# Helix contacts between a minibinder and a VRR-NUC domain-containing protein

The target is a VRR-NUC domain-containing protein: MLEKYIEKKLVAEVKKMGGIAAKFVSPGLDGMPDRLVLLPHGKMAFVELKAPGKKPRLLQIRRIKQLQKLGFACYVIDDVKQIGGMLGEIQSS

The starting minibinder has 92 residues: DLVAQSQALWEALFALLDKDDGLTPETVHEQAKVLRSQIRALLAEIEAAGDPKYAQTLKLSKELLLIIKATVKVAAEKVDKAKGTPGEYLRQ

The site centres on a hydrophobic patch that includes target Phe24, Met32, Leu36, Phe46, Leu67 and Phe72. A target loop from Phe24 to Leu29 offers backbone groups for hydrogen bonding, and a target helix presents Arg62, Arg63 and Gln66. The binder meets this surface with helices 1 and 3.

All structures and outcomes here are computed predictions, with no experimental check. Each step makes one or two replacements in the best design so far, called the reference, and is compared with it.

## Helix 3 and the hydrophobic patch

Step 1 evaluates L60E/L66K, both in helix 3. This binder is predicted to bind far more weakly than the reference. In the starting design, binder Leu60 rests against target Phe24, while binder Leu66 only grazes target Met44 and Phe72. With both leucines replaced by charged residues, the binder cannot be placed reliably. Charge beside nonpolar surface is a plausible cost, but the pair does not show which replacement matters.

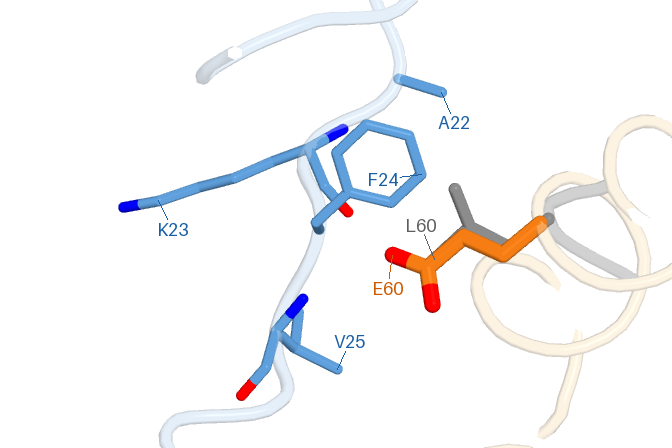
L60E near target Ala22 to Val25, with the variant laid onto the earlier pose, the old side chain in gray, the new one in orange and target residues in blue. These views use one predicted model apiece and draw its polar contacts as dashes; a bond that most other predictions lack is treated as absent in the text.

Step 2 is K59F, and predicted affinity improves. Binder Lys59 in helix 3 hardly reaches target Ile20, whereas the phenylalanine settles against Ala22 on a target strand. Elsewhere, binder Leu17 now meets target Gln66, and binder Leu66 closes in on target Met44 and Phe72. An uncharged, hydrophobic side chain probably suits this edge of the patch better than lysine does. K59F is carried forward.

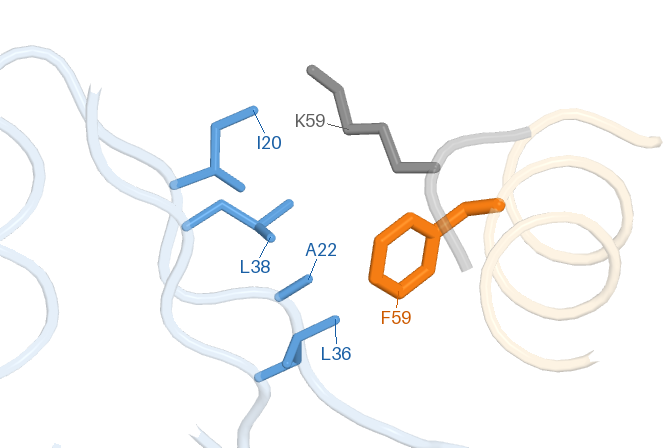
K59F with target Ile20, Ala22, Leu36 and Leu38.

For step 3, E63R/A70V, the prediction is much weaker binding than the reference. Binder position 63 leaves target Leu36 for Met44 and Phe72, and binder position 70 leaves target Phe72 for Met32. The whole binder shifts, and its Ile67 loses target Leu67. A long, charged arginine or a valine in alanine's small space could each unseat helix 3, and their effects cannot be separated here.

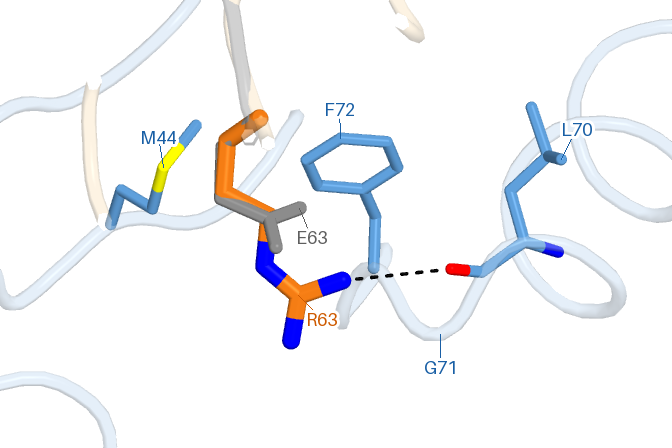
E63R with target Met44, Leu70, Gly71 and Phe72, with the old binder laid onto the new pose.

Step 4 takes L60E alone, and the modelled grip is far looser than before. Binder Leu60 lies against target Phe24 and Leu29 in the reference, and with glutamate there no dependable arrangement emerges. This reference appears to rely on the leucine to cover the nonpolar side chains of the loop.

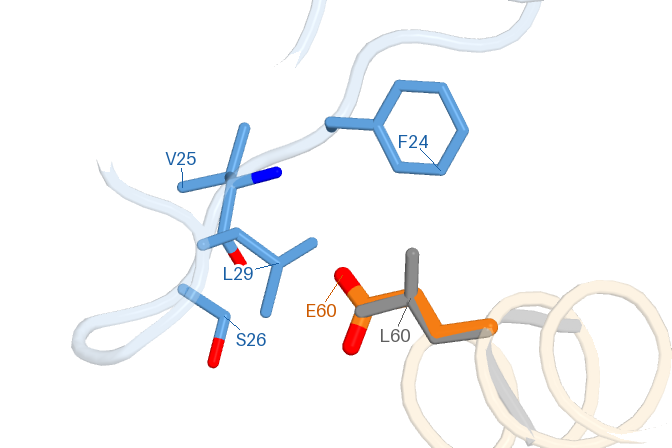
L60E with target Phe24, Val25, Ser26 and Leu29, with the variant laid onto the earlier pose.

## Both helices around target Leu29 and Met32

In step 5, the interaction made by W10I/I67M is predicted to lose a great deal of strength. Binder Trp10 in helix 1 covers target Leu29 and Met32, and binder Ile67 in helix 3 sits among target Phe46, Leu67 and Phe72. The variant has no trustworthy placement. Isoleucine offers much less surface than tryptophan, and methionine is more flexible than isoleucine, so either replacement could loosen the core.

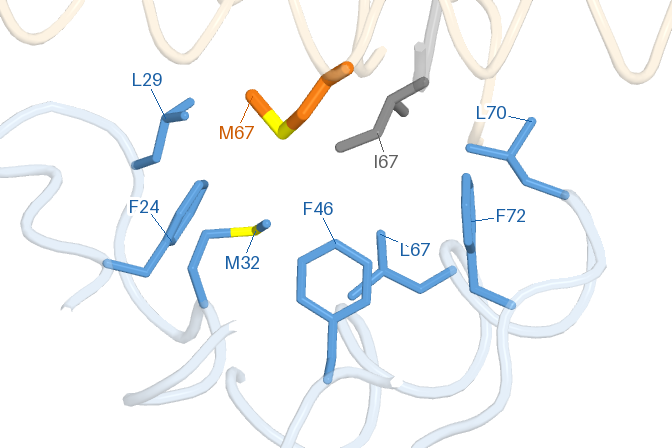
I67M amid target residues including Phe46, Leu67 and Phe72.

With F14V in step 6, predicted binding weakens sharply. Binder Phe14, a turn along helix 1 from Trp10, reaches target Met32 and Arg63. The valine variant's position on the target is uncertain. A short, branched side chain probably cannot span the gap that the ring fills between the methionine and the target helix.

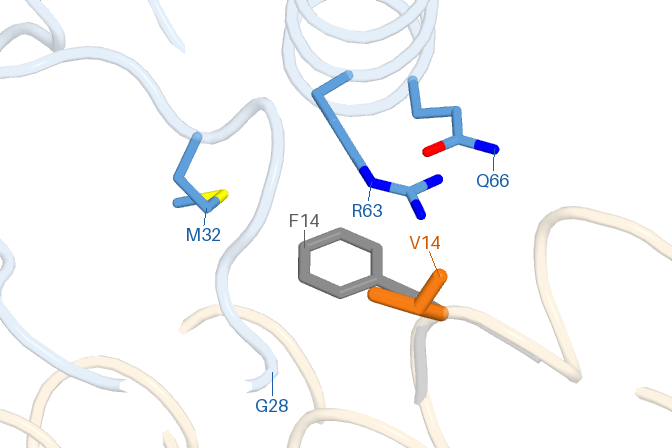
F14V with target Gly28, Met32, Arg63 and Gln66, with the variant laid onto the earlier pose.

Step 7 evaluates L60Y, and this binder is expected to bind far more weakly than the reference. Binder Leu60's fit against target Phe24 and Leu29 gives way to a complex that cannot be modelled with confidence. Tyrosine has ample nonpolar surface, so the leucine's size and shape seem to matter in this reference too.

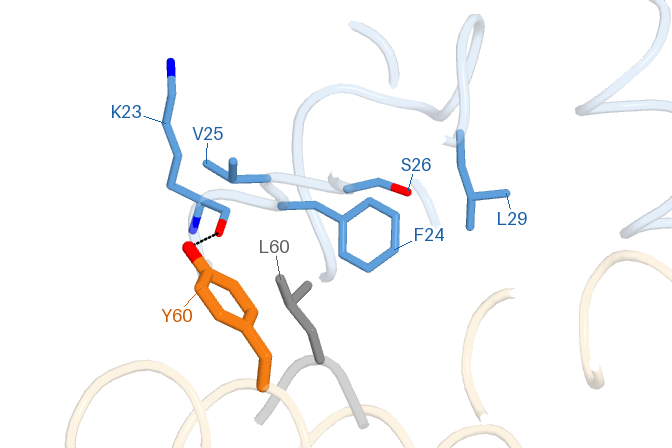
L60Y with target Lys23 to Ser26 and Leu29.

## The target strands and the Phe24 loop

Step 8 is E11K/E63V, and predicted affinity improves greatly. Binder Glu63 touches only target Leu36, while valine there contacts target Phe24, Leu36 and Phe46. Binder position 11 stays peripheral, with glutamate skimming target Gly28 and lysine skimming Gly28 and Leu29. Helix 1 also engages the loop more fully, as binder Gln7 and Trp10 gain target Pro27 and binder Phe14 gains target Leu29.

The contacts suggest a benefit from taking a carboxylate out of a hydrophobic site, where it would have to shed water. Neither replacement is tested alone, however, so the gain belongs to the pair. Both join K59F in the reference.

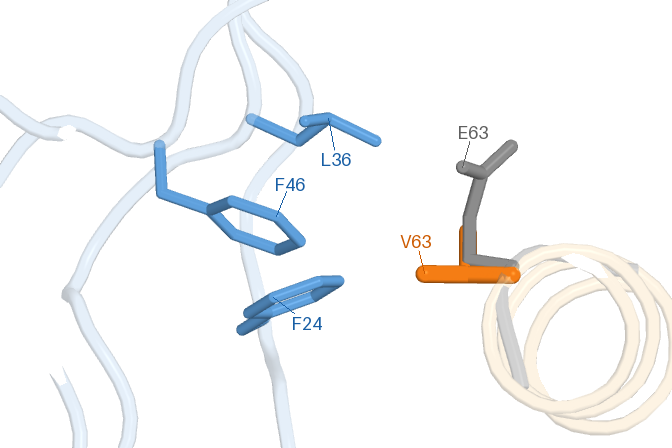
E63V with target Phe24, Leu36 and Phe46.

For step 9, Q7F/F59Y, the prediction is much weaker binding. Binder position 7 trades target Pro27 and Gly28 for Ser26 and Leu29. Binder Phe59, by now against target Ala22, Phe24 and Leu36, becomes a tyrosine lying against target Ile20 and Leu38. Binder Trp10 and Leu60 lose target Pro27, and binder Phe14 loses target Leu29. Either the bulk at 7 or the hydroxyl at 59 may disturb the fit to the loop.

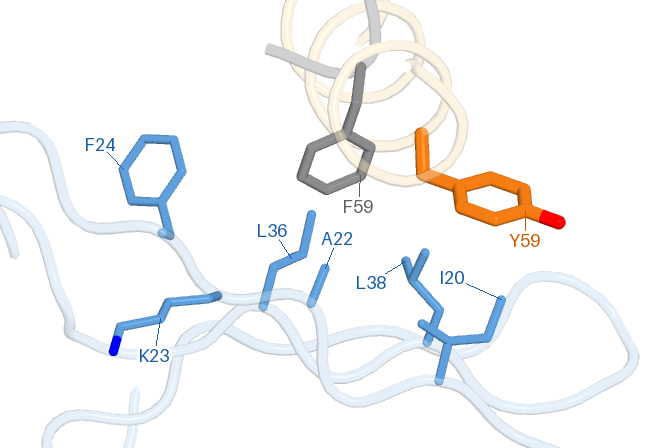
F59Y with target Ile20, Ala22 to Phe24, Leu36 and Leu38.

In step 10, the Q56Y/L60Y variant's predicted grip is about as tight as before. Binder position 56 gives up a hydrogen bond to the backbone of target Lys23 and leans on target Ser26 instead. Binder Tyr60 keeps the leucine's contacts with target Phe24 and Pro27, adds Ser26, and hydrogen bonds to the target backbone at Lys23 and Val25. Gains and losses may cancel, and the reference stays. Tyrosine at 60 is tolerated here, unlike in step 7, which could reflect E11K/E63V or the accompanying Q56Y.

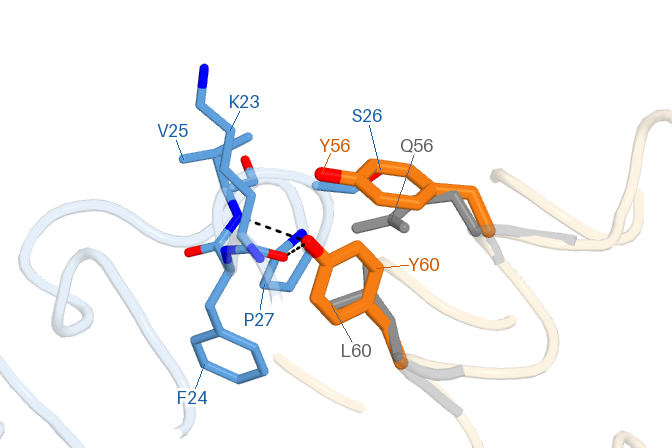
Q56Y/L60Y with target Lys23 to Pro27.

In step 11, the interaction made by F59V roughly keeps its computed strength. Valine gives up the ring's contacts with target Ala22, Phe24 and Leu36 and only brushes Leu38. Binder Gln7, Leu60 and Val63 lose some loop contact, while binder Phe14 gains target Leu67 and binder Ala70 gains target Leu70. The ring seems dispensable in this background, perhaps because packing redistributes toward the target helix. The reference keeps Phe59.

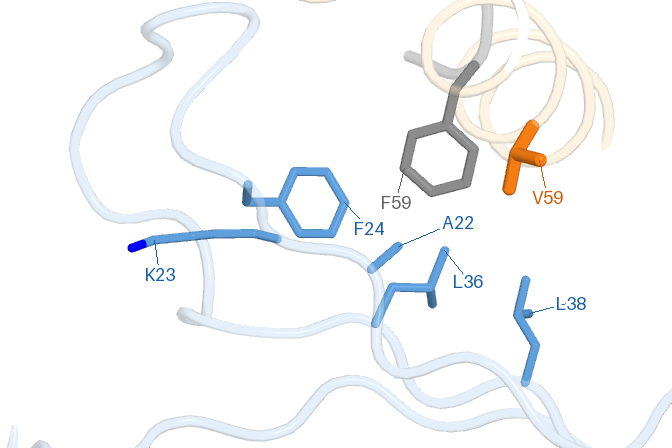
F59V with target Ala22 to Phe24, Leu36 and Leu38.

With L60S in step 12, predicted binding holds about steady. Binder Leu60 sits against target Phe24 and Pro27, whereas serine scarcely reaches Val25 and Pro27. The interface apparently no longer depends on this leucine, possibly because binder Val63 now helps cover target Phe24. Serine is not carried forward.

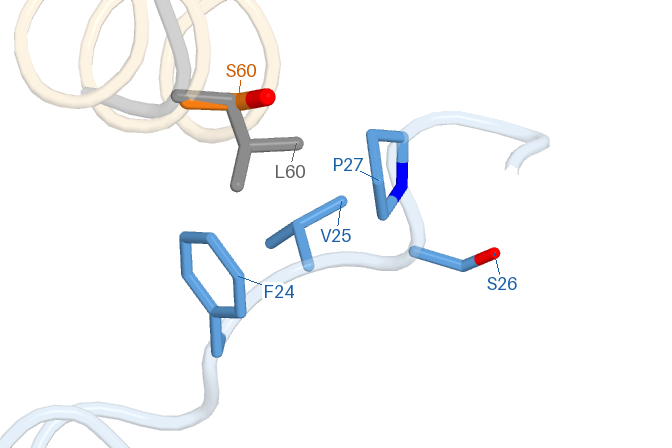
L60S with target Phe24 to Pro27.

Step 13 evaluates F59D, and this binder is predicted to bind more weakly than the reference. Aspartate leaves target Ala22, Phe24 and Leu36 for a glancing contact with Ile20. Binder Gln7 slides from target Pro27 and Gly28 to Ser26, and binder Trp10 loses target Pro27. New contacts from binder Lys11 to target Gly28 and binder Asp18 to target Arg62 evidently do not compensate. Since valine is tolerated while lysine and aspartate both trail phenylalanine, charge looks like more of a problem at 59 than small size.

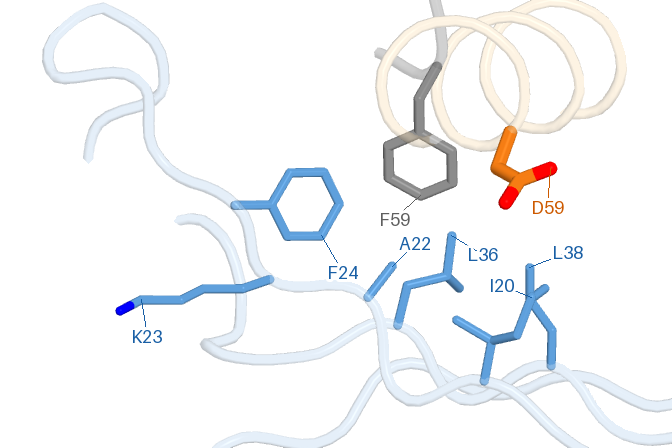
F59D with target Ile20, Ala22 to Phe24, Leu36 and Leu38.

## Along the target helix

Step 14 is T71W, and predicted affinity is essentially unaltered. Binder Thr71 in helix 3 is just within reach of target Leu70, and tryptophan makes fuller contact with it. Extra surface at this rim seems to add little, so the reference keeps threonine.

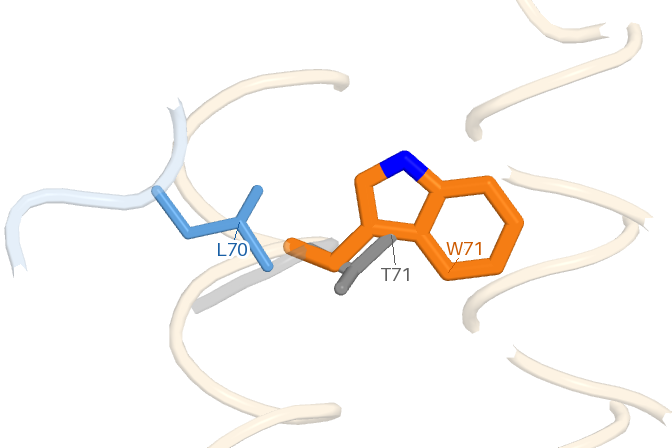
T71W with target Leu70.

For step 15, Q7N/V74F, the prediction is about unchanged. The shorter binder Asn7 keeps target Pro27 but loses Gly28, while binder Phe74 keeps target Leu70 and adds Lys69. Binder Asp20 gains a salt bridge to target Lys69, and binder Lys11 meets target Gly28. Against that, binder Leu17 loses target Gln66 and binder Leu60 loses target Pro27. This looks like an even exchange at the edges, and neither replacement is kept.

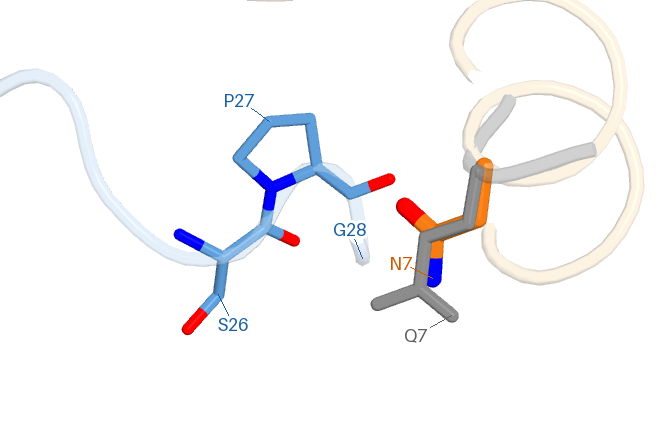
Q7N with target Ser26, Pro27 and Gly28.

In step 16, the D18W variant's modelled grip is far looser than before. Binder Asp18 in helix 1 forms salt bridges with target Arg62 and Arg63 and a hydrogen bond with target Gln66. With tryptophan, no convincing bound arrangement is found. The likely cause is the loss of a compact negative charge beside the arginines, though the indole's bulk may contribute.

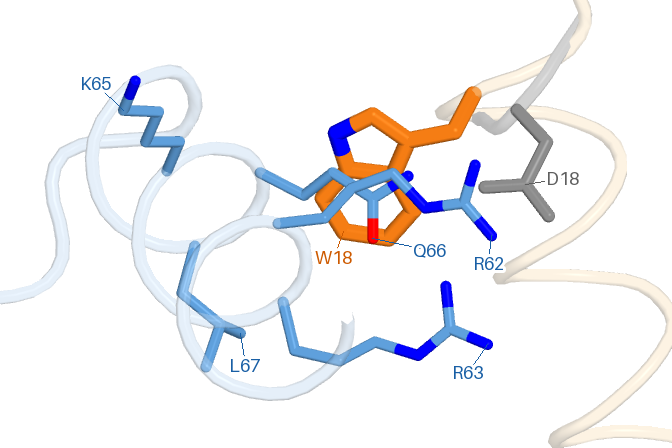
D18W with target Arg62, Arg63, Lys65, Gln66 and Leu67, with the variant laid onto the earlier pose.

## Binder position 60 and the target loop

In step 17, the interaction made by L60E is predicted to gain strength over the reference. Binder Glu60 retains the leucine's contacts with target Phe24 and Pro27 and adds Ser26. It also hydrogen bonds to the backbone of target Val25 and Ser26 and to the Ser26 side chain. Elsewhere, binder Ile67 regains target Phe46. L60E is carried forward.

A carboxylate is a good acceptor for backbone amides and a serine hydroxyl, yet the same replacement fares very badly in step 4. The two backgrounds differ only by E11K/E63V. One reading is that Val63 secures the hydrophobic patch and frees position 60 for polar contacts, which also fits the later tolerance of serine and tyrosine. Removing Glu63 may additionally spare Glu60 a like charge one helical turn away.

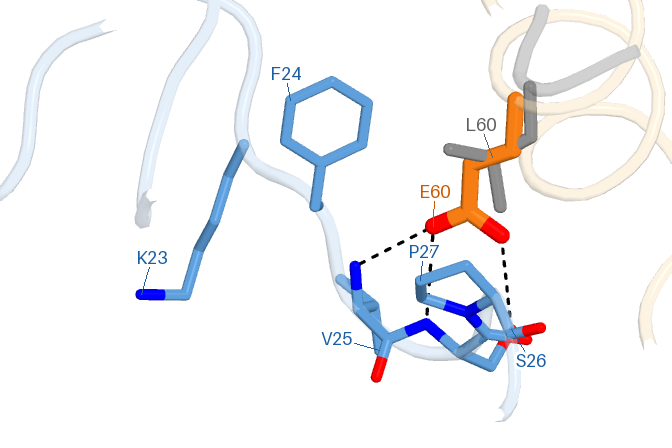
L60E with target Lys23 to Pro27.

## The interface as a whole

The best design in this ranked series carries E11K/K59F/L60E/E63V. It is predicted to bind far better than the start, and its interface is modelled with confidence.

Its sequence is: DLVAQSQALWKALFALLDKDDGLTPETVHEQAKVLRSQIRALLAEIEAAGDPKYAQTLFESKVLLLIIKATVKVAAEKVDKAKGTPGEYLRQ

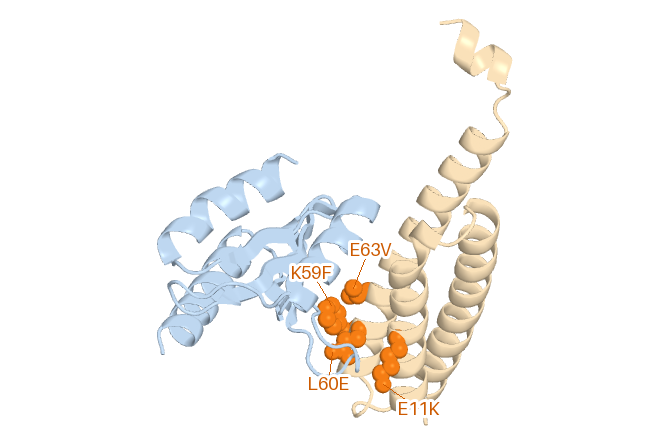
The final complex, with the target in pale blue, the binder in pale orange and the side chains that differ from the start as orange spheres.

The predictions favor a hydrophobic core shared between two binder helices. On helix 1, aromatic Trp10 and Phe14 cover target Leu29 and Met32, with the direct evidence strongest for Phe14. On helix 3, compact Val63, Ile67 and Ala70 cover target Phe24, Leu36, Phe46, Leu67 and Phe72. Binder position 59 does best with a nonpolar residue, either phenylalanine or valine.

Around that core, they favor carboxylates with specific partners: binder Asp18 against target Arg62, Arg63 and Gln66, and binder Glu60 against target Val25 and Ser26, the latter only with E11K/E63V in place. They argue against shrinking Phe14, putting tryptophan at 18, and placing charge at 59 or, on the evidence of paired replacements, at 63. Larger aromatics at binder rim positions 71 and 74 add contact without a clear predicted gain.